Nanobody variants against CutA1

The target was the CutA1 divalent ion tolerance protein from Coraliomargarita: MSTGLCIGWTTIGSESAACELARELIACGLVACVQLEGPVRSMYKWDGRLCDEVEWRLMLKFAEAQSEAVEAKILHLHPYVTPEWVVVRADQVSLQYLNWVLGE

The starting nanobody, numbered sequentially along its chain: QVQLQESGGGLVQAGGSLRLSCAASERISDDYVVGWFRQAPGREREFLAQIKWSNDNAYYAESVKDRTTISRDNAKNTVYLEMNNLNADDTGIYFCAANERAHGNSVSHMKYWGQGTQVTVSS

Predicted structure:
Amino acid sequence: MSTGLCIGWTTIGSESAACELARELIACGLVACVQLEGPVRSMYKWDGRLCDEVEWRLMLKFAEAQSEAVEAKILHLHPYVTPEWVVVRADQVSLQYLNWVLGE
Amino acid sequence: QVQLQESGGGLVQAGGSLRLSCAASERISDDYVVGWFRQAPGREREFLAQIKWSNDNAYYAESVKDRTTISRDNAKNTVYLEMNNLNADDTGIYFCAANERAHGNSVSHMKYWGQGTQVTVSS
Repeated sequence: MSTGLCIGWTTIGSESAACELARELIACGLVACVQLEGPVRSMYKWDGRLCDEVEWRLMLKFAEAQSEAVEAKILHLHPYVTPEWVVVRADQVSLQYLNWVLGE
Repeated sequence: QVQLQESGGGLVQAGGSLRLSCAASERISDDYVVGWFRQAPGREREFLAQIKWSNDNAYYAESVKDRTTISRDNAKNTVYLEMNNLNADDTGIYFCAANERAHGNSVSHMKYWGQGTQVTVSS
């Protein structure tokens, strides 16, 4: 059963930048929660080169109805041109927490 | 193919300011980031700041964010770095760098590099 709560992840290159992005996202009213964690070690290939970087991860919780607006805001605010943005739907959420996220 | 040229380096007194310029050989498109890095003697190149060409979003390394500004002039195809309250630890070679569609802002992400400009901070 769809709960209507979404979780999204992005990463950014410093803790202070992660905090600034989190504040902006909360201030615009599109997301209920942003959790920061890090440092994380990001390893991948880009333009044929092996990249191995330290980043901070943001986890966002928001209503599914806001998903398009949240994605647009992330792509607008994020300092990367091609930031990570991956979203999943929550299958089960405690009722009181869900009501808070959905603004009910 | 973008070519980058830094200018504005030199000798600066401690407590003073610097203003560096990075001129690009061709018009920079909206899918680029342009950034500044520096390399102190005996150390690895480190990120200082970058600007996203599409909307002027700027991002700064924590160590310098309080005293650093990156900006651009689209008409002149130029990016600037201003840094205030310089100290001896700011001595090094300052590099301009760019990449299209960049996912990150590390040295390993930057595709195009200028040759660098020396900044020396004296007391």

All structures and binding changes here come from computed predictions, not from measurements.

Step 1. With Y59G, G104D and S108G, the predicted interface was far worse than that of the starting design. The variant could not be placed reliably. In CDR2, Tyr59 had rested on the target's Gly13, Ser14, Ala17 and Pro79, a surface glycine cannot cover. In CDR3, Asp104 may also have put a negative charge near the target's Glu53.

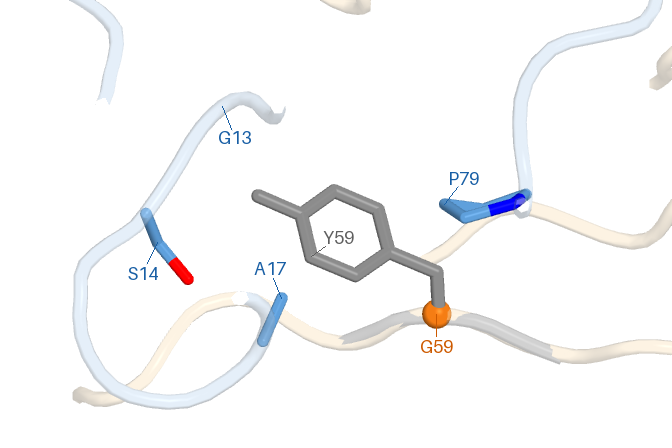
Y59G near target Gly13, Ser14, Ala17 and Pro79, overlaid on the earlier pose, with the old side chain gray, the new orange and target residues blue. The close-ups each come from a single predicted structure, whose polar contacts are dashed; a bond that most other predictions lack is treated as absent in the text.

Step 2. H103R in CDR3 gave a likely better binder than the starting design. Arginine kept histidine's packing on the target's Tyr44 and Trp46, lost its hydrogen bond to the Thr82 backbone, and formed a salt bridge with Glu55. A long, positive side chain seemed to suit aromatic rings bordered by acidic residues. The replacement was carried forward.

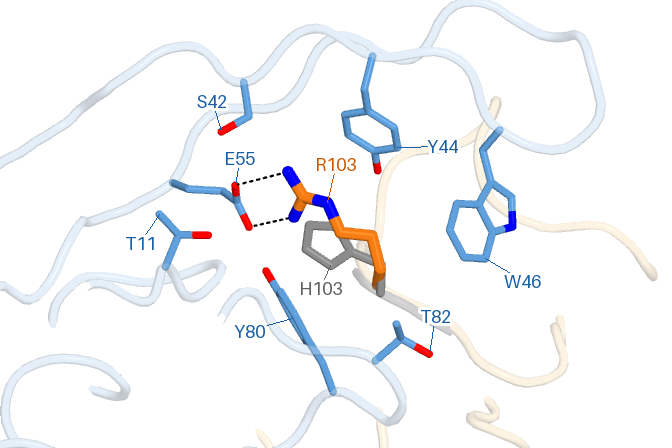
H103R with target Tyr44, Trp46, Glu55 and Thr82.

Step 3. Taken together, A102N, R103D and S108Y appeared to strongly disfavor predicted binding relative to the best design so far. No dependable pose emerged. Aspartate reversed the charge that had paired with the target's Glu55, a plausible cause, although the three replacements could not be separated.

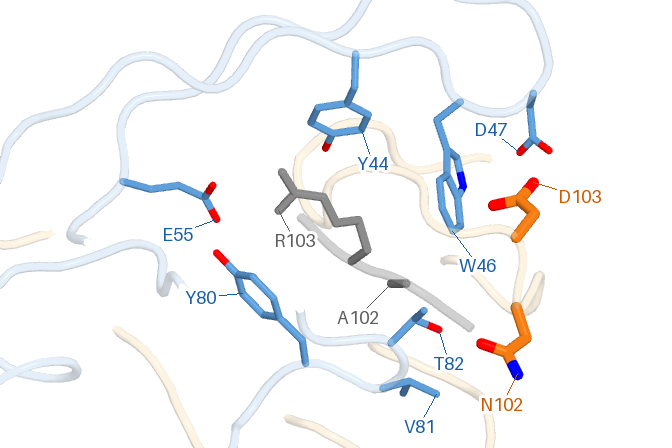
R103D and A102N overlaid on the earlier pose, near target Tyr44, Trp46, Glu55 and Val81.

Step 4. Judged against the best design so far, the A102S, S108T and H109Y variant had a looser predicted hold. Its placement was uncertain, leaving the cause open. His109 in CDR3 had hydrogen-bonded to the target's Tyr44 and packed against Trp46, and the larger tyrosine may have fitted poorly there.

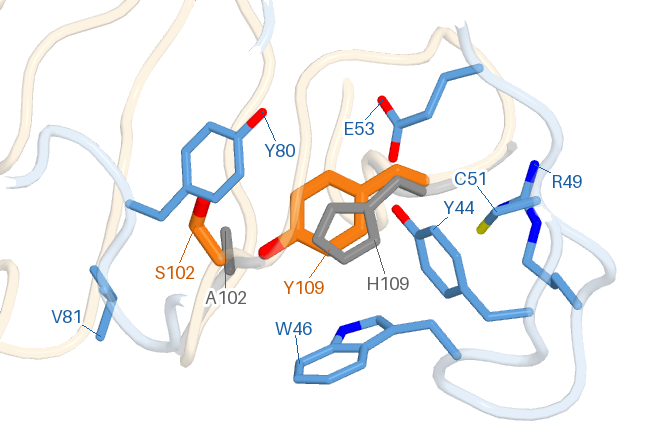
H109Y and A102S with target Tyr44, Trp46, Tyr80 and Val81.

Step 5. Y32W, K52W and S106V produced a much looser predicted binder than the best design so far. The complex had no reliable arrangement. Tyr32 in CDR1 had only grazed the target, but Lys52 in CDR2 had hydrogen-bonded to the target backbone at Leu75, His78 and Tyr80, which a rigid indole probably could not reproduce. Valine also removed the CDR3 hydroxyl that had bonded to the target's Glu53.

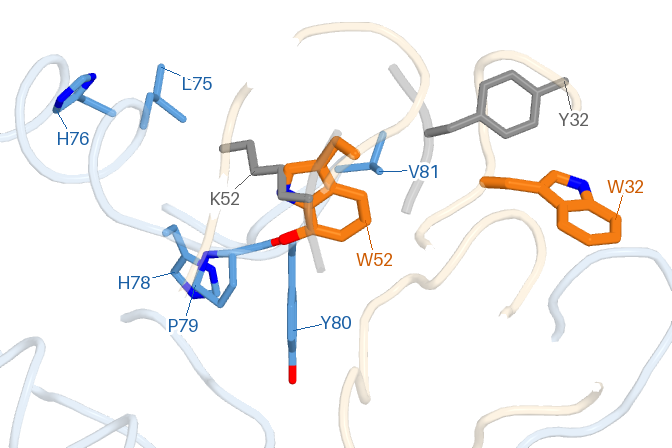
K52W and Y32W with target Leu75, His78, Tyr80 and Val81.

Step 6. For R101N, A102N and N105Y in CDR3, the predicted interface was better than that of the best design so far. Asn101 packed on the target's Trp46 and Val81 and hydrogen-bonded to Thr82 through its side chain. Asn102 kept alanine's backbone pairing, adding contact with the target's Tyr80 and a bond to the Val81 backbone. Tyr105 covered the target's Gly13 and Glu53 and bonded to the Val54 backbone. These polar groups seemed well matched to exposed main chain, and all three were kept.

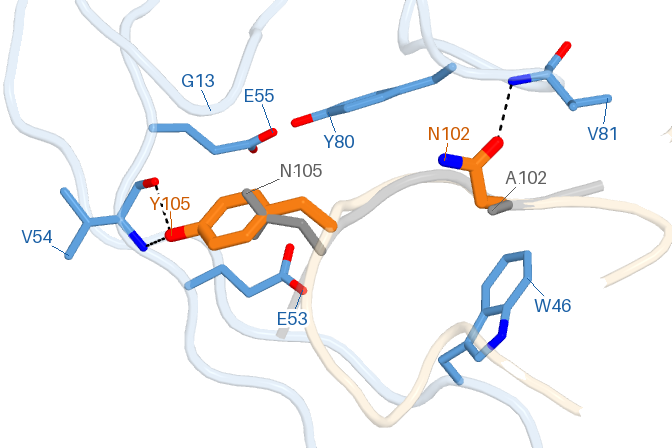
A102N and N105Y with target Gly13, Glu53, Val54, Tyr80 and Val81.

Step 7. K52R, Y59L and H109Q gave a likely better binder than the best design so far. Arg52 kept lysine's bonds to the target backbone at Leu75 and His78 and added packing on Pro79. Leu59 still covered the target's Gly13 and Pro79, though it lost Ala17 and a hydrogen bond. Gln109 kept the bond to the target's Tyr44 and traded one to Glu53 for one to Trp46. No single replacement could be credited, and all three were carried forward.

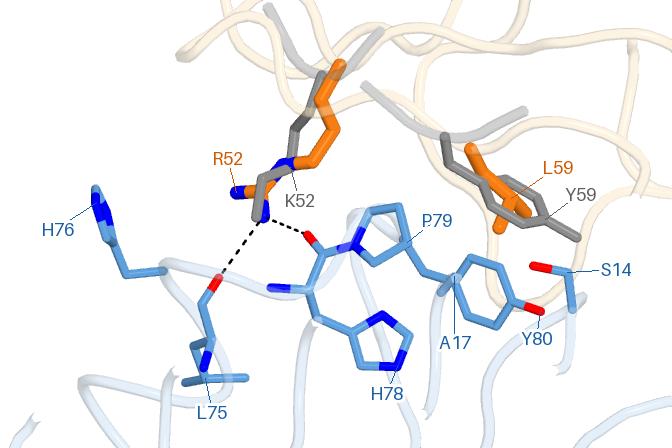
K52R and Y59L with target Ala17, Leu75, His78 and Pro79.

Step 8. On its own, N102M appeared to disfavor predicted binding relative to the best design so far. Methionine held the backbone pairing but lost the packing on the target's Tyr80 and the side-chain bond to Val81. The binder's Asn101 also lost its side-chain bond to the target's Thr82, suggesting that the two asparagines worked together.

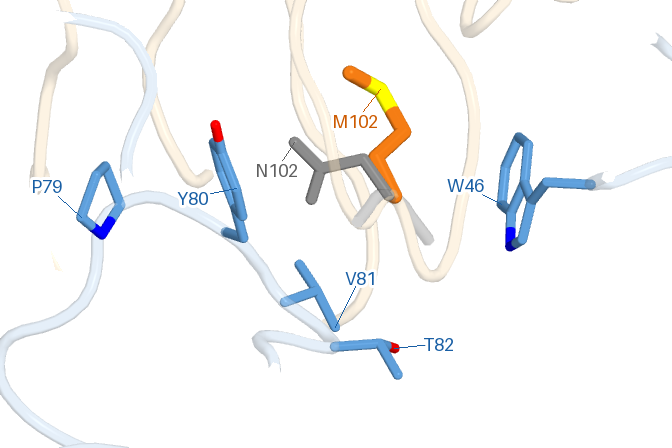
N102M with target Tyr80, Val81 and Thr82.

Step 9. The N57L, S108P and M110Y variant's predicted hold was neither firmer nor looser than that of the best design so far. In CDR2, Leu57 exchanged bonds to the target backbone at His76 and Leu77 for packing on Leu77 and His78. In CDR3, Pro108 packed on the target's Arg49 and Cys51 and gained a backbone bond to Arg49, while position 110 lost one. The changes may have cancelled, and none was kept.

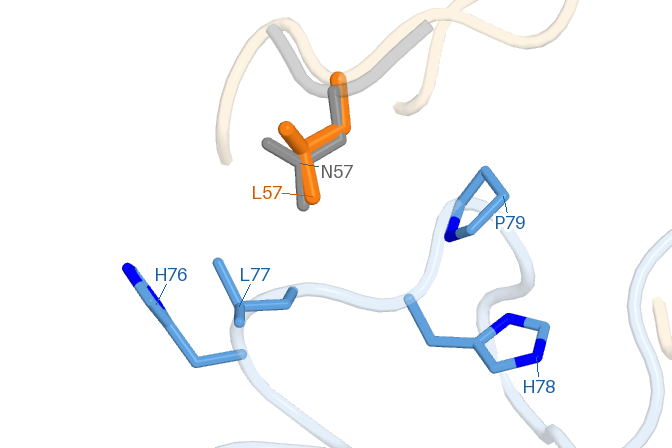
N57L with target His76, Leu77 and His78.

Step 10. D31G, G104Q and Y105G yielded a much looser predicted binder than the best design so far. Position 31 in CDR1 stayed marginal. Gln104 gained contacts with the target's Glu53, Val54, Glu55 and Tyr80, but Gly105 gave up everything tyrosine had done, and Ser106 lost its backbone bond to the target's Glu53. Glutamine apparently could not make up for those losses, or was itself unwelcome.

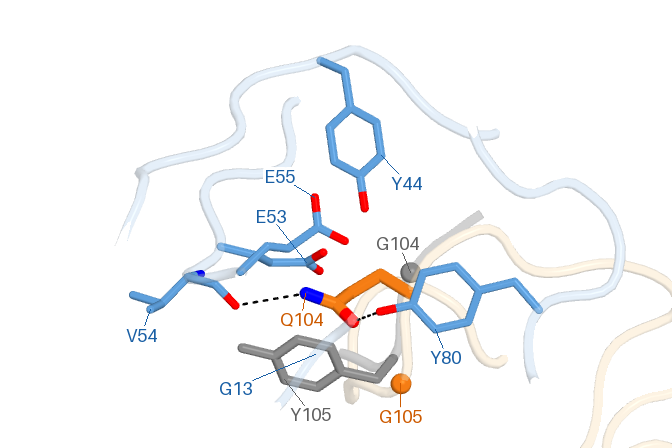
G104Q and Y105G with target Gly13, Glu53, Val54 and Tyr80.

Step 11. With N101D, N102D and Y105F, the predicted interface was far worse than that of the best design so far. Both aspartates retained the asparagines' contacts. Phe105, lacking a hydroxyl, lost its hold on the target's Val54, and Met110 lost its backbone bond to the target's Arg49. These changes hardly explained so large a drop. Two new negative charges near an acidic target surface may have contributed.

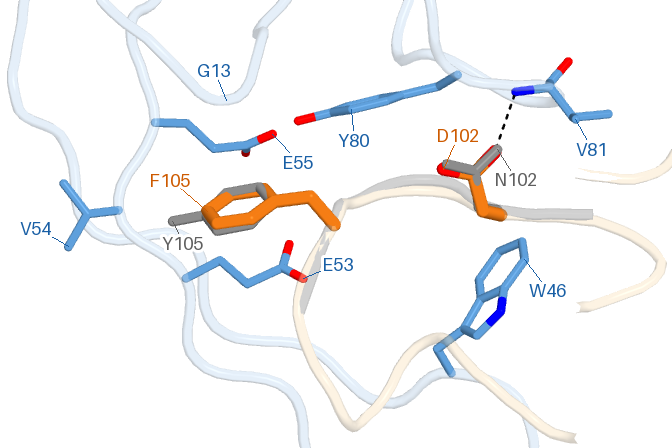
Y105F and N102D with target Glu53, Val54, Tyr80 and Val81.

Step 12. D31S, Q50T and S106W gave a binder predicted to be on par with the best design so far. Positions 31 and 50 had barely reached the target. Trp106 lost serine's side-chain bond to the target's Glu53 but kept the backbone bond and packing, while Arg103 formed salt bridges with the target's Glu55 and Glu84. The hydroxyl seemed dispensable in this combination, which was not adopted.

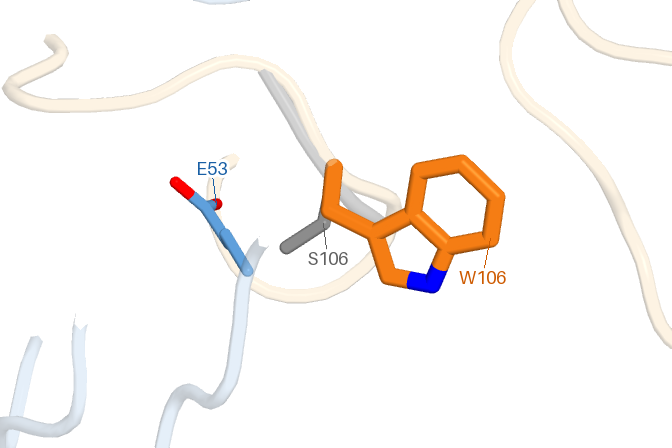
S106W with target Glu53.

Step 13. By itself, N102Y appeared to strongly disfavor predicted binding relative to the best design so far. Tyrosine kept only the backbone pairing with the target's Thr82, and neighboring Asn101 lost its packing on the target's Trp46 and Val81 and its bond to Thr82. The ring was probably too bulky for this stretch of the loop.

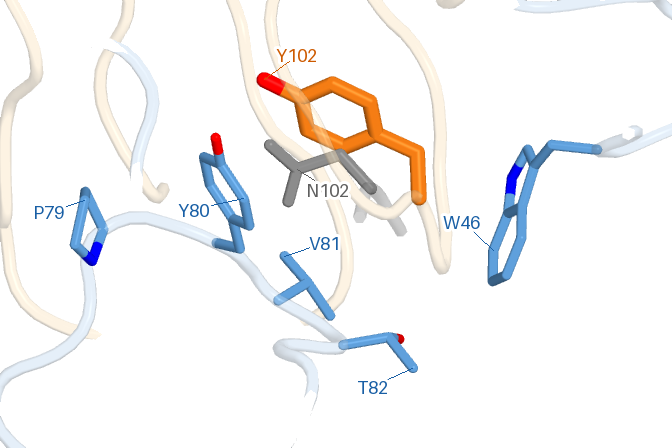
N102Y with target Trp46, Tyr80, Val81 and Thr82.

Step 14. The S108I variant's predicted hold was about as firm as that of the best design so far. Serine had only brushed the target, whereas isoleucine packed on the target's Arg49 and Cys51. As in step 9, position 108 gained a backbone bond to that arginine while position 110 lost one. Ser108 was retained.

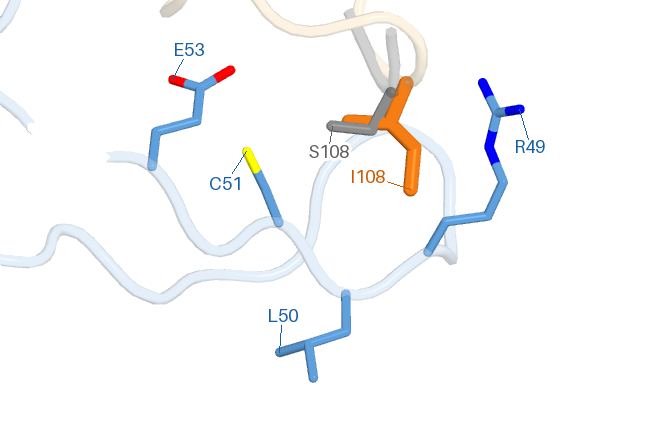
S108I with target Arg49 and Cys51.

Step 15. N102L produced a looser predicted binder than the best design so far. Like methionine, leucine preserved the backbone pairing but lost the packing on the target's Tyr80 and could not offer a side-chain hydrogen bond. The binder's Asn101 and Gln109 also stopped packing on the target's Trp46. A small amide again seemed the better fit.

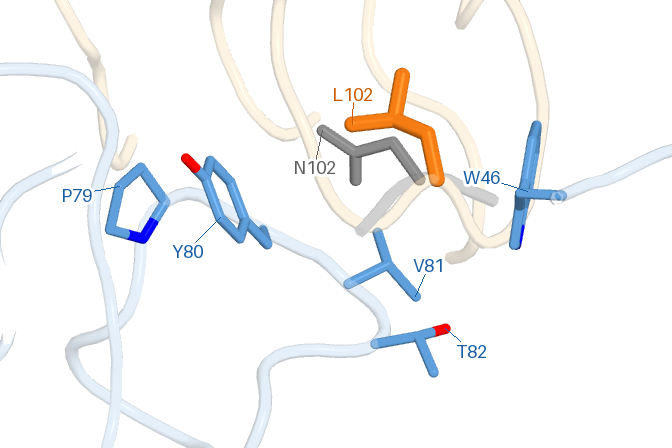
N102L with target Trp46, Tyr80, Val81 and Thr82.

Step 16. For G104L, the predicted interface was far worse than that of the best design so far. No trustworthy pose was found. Gly104 had scarcely touched the target's Tyr44, Glu53 and Tyr80, so its value may have lain in its small size or in the backbone shapes it allowed. Every variant replacing it had fared far worse, though only this one isolated the position.

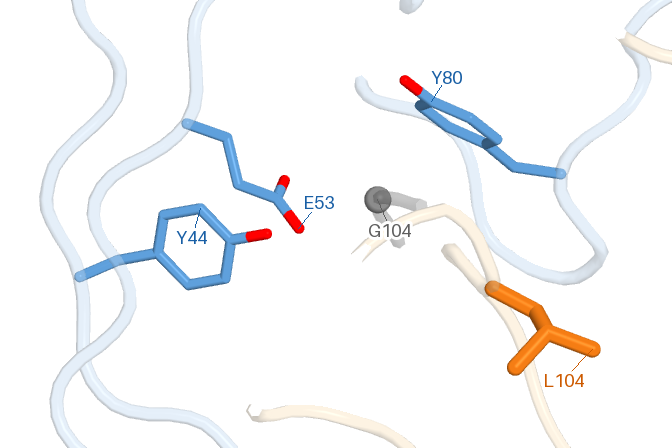
G104L overlaid on the earlier pose, near target Tyr44, Glu53 and Tyr80.

Step 17. N57S, S106I and Q109L gave a likely much poorer binder than the best design so far. Ser57 lost the bond to the target's His76. Ile106 lost both bonds to the target's Glu53, and Leu109 those to Tyr44 and Trp46. Asn101 also lost its bond to the target's Thr82. New packing on the target's Cys51 and Pro79 apparently did not repay these polar losses.

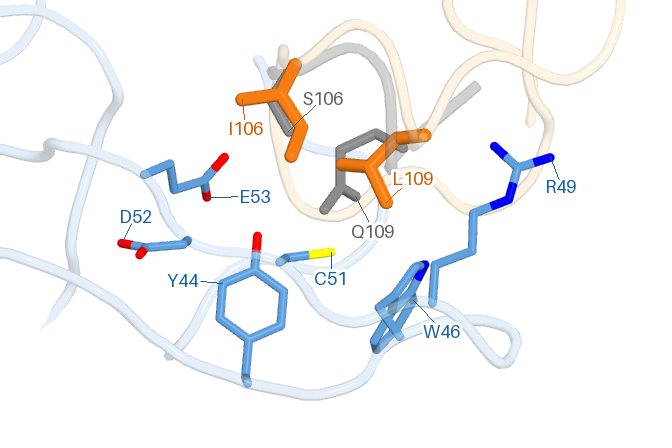
Q109L and S106I with target Tyr44, Trp46, Cys51 and Glu53.

Step 18. Taken alone, S108V appeared neutral for predicted binding relative to the best design so far. Valine packed on the target's Arg49 and Cys51. Gln109 gained a bond to the target's Glu53, while Met110 lost its backbone bond to Arg49. As with isoleucine, extra packing brought no evident benefit, and the replacement was not kept.

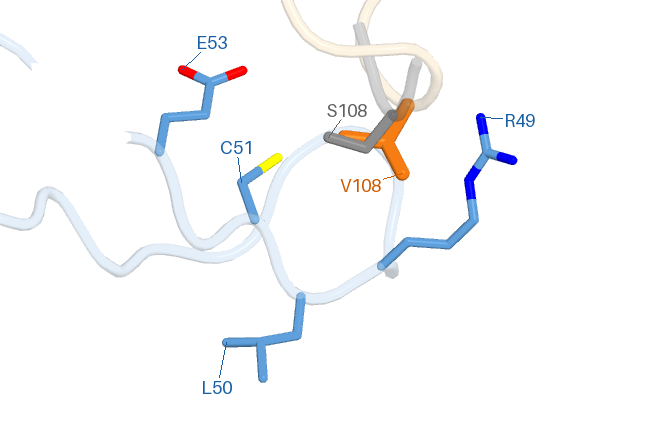
S108V with target Arg49, Cys51 and Glu53.

The best design overall came from step 7 and was predicted to bind far better than the start, with a confidently modelled interface. It carried K52R, Y59L, R101N, A102N, H103R, N105Y and H109Q: QVQLQESGGGLVQAGGSLRLSCAASERISDDYVVGWFRQAPGREREFLAQIRWSNDNALYAESVKDRTTISRDNAKNTVYLEMNNLNADDTGIYFCAANENNRGYSVSQMKYWGQGTQVTVSS

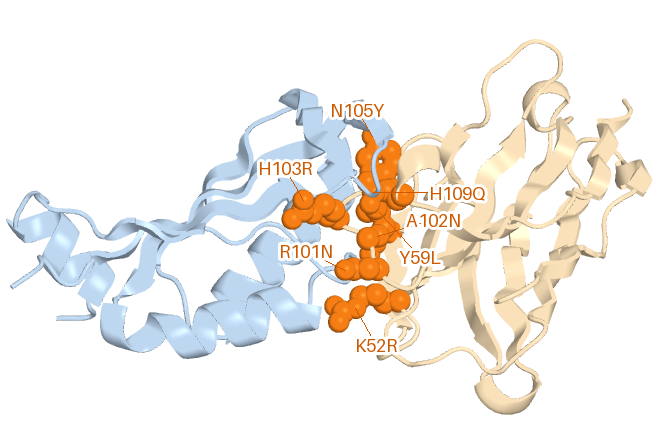
The final complex, with the target pale blue, the binder pale orange and side chains that differ from the start as orange spheres.

The predictions favored a CDR3 rich in hydrogen bonds. That meant neutral amides at binder positions 101 and 102 against the target's Tyr80 to Thr82, arginine at 103 on its Tyr44 and Trp46, and glutamine at 109 bonding to those same aromatics. Arginine's salt bridge to the target's Glu55 came and went and was absent from the final model. Glycine was preferred at 104, with tyrosine at 105 reaching the target's Val54 backbone and position 106 keeping its backbone bond to Glu53. In CDR2, the predictions favored a long basic side chain at 52 for the target backbone at Leu75 and His78, and leucine or tyrosine at 59 over its Gly13 and Pro79.

They disfavored large or hydrophobic residues at 102 and leucine at 104. Combinations that put aspartate at 101 to 104, or glycine at 59 or 105, also fared badly, though no single replacement could be blamed. Position 108 tolerated small or aliphatic side chains without predicted gain.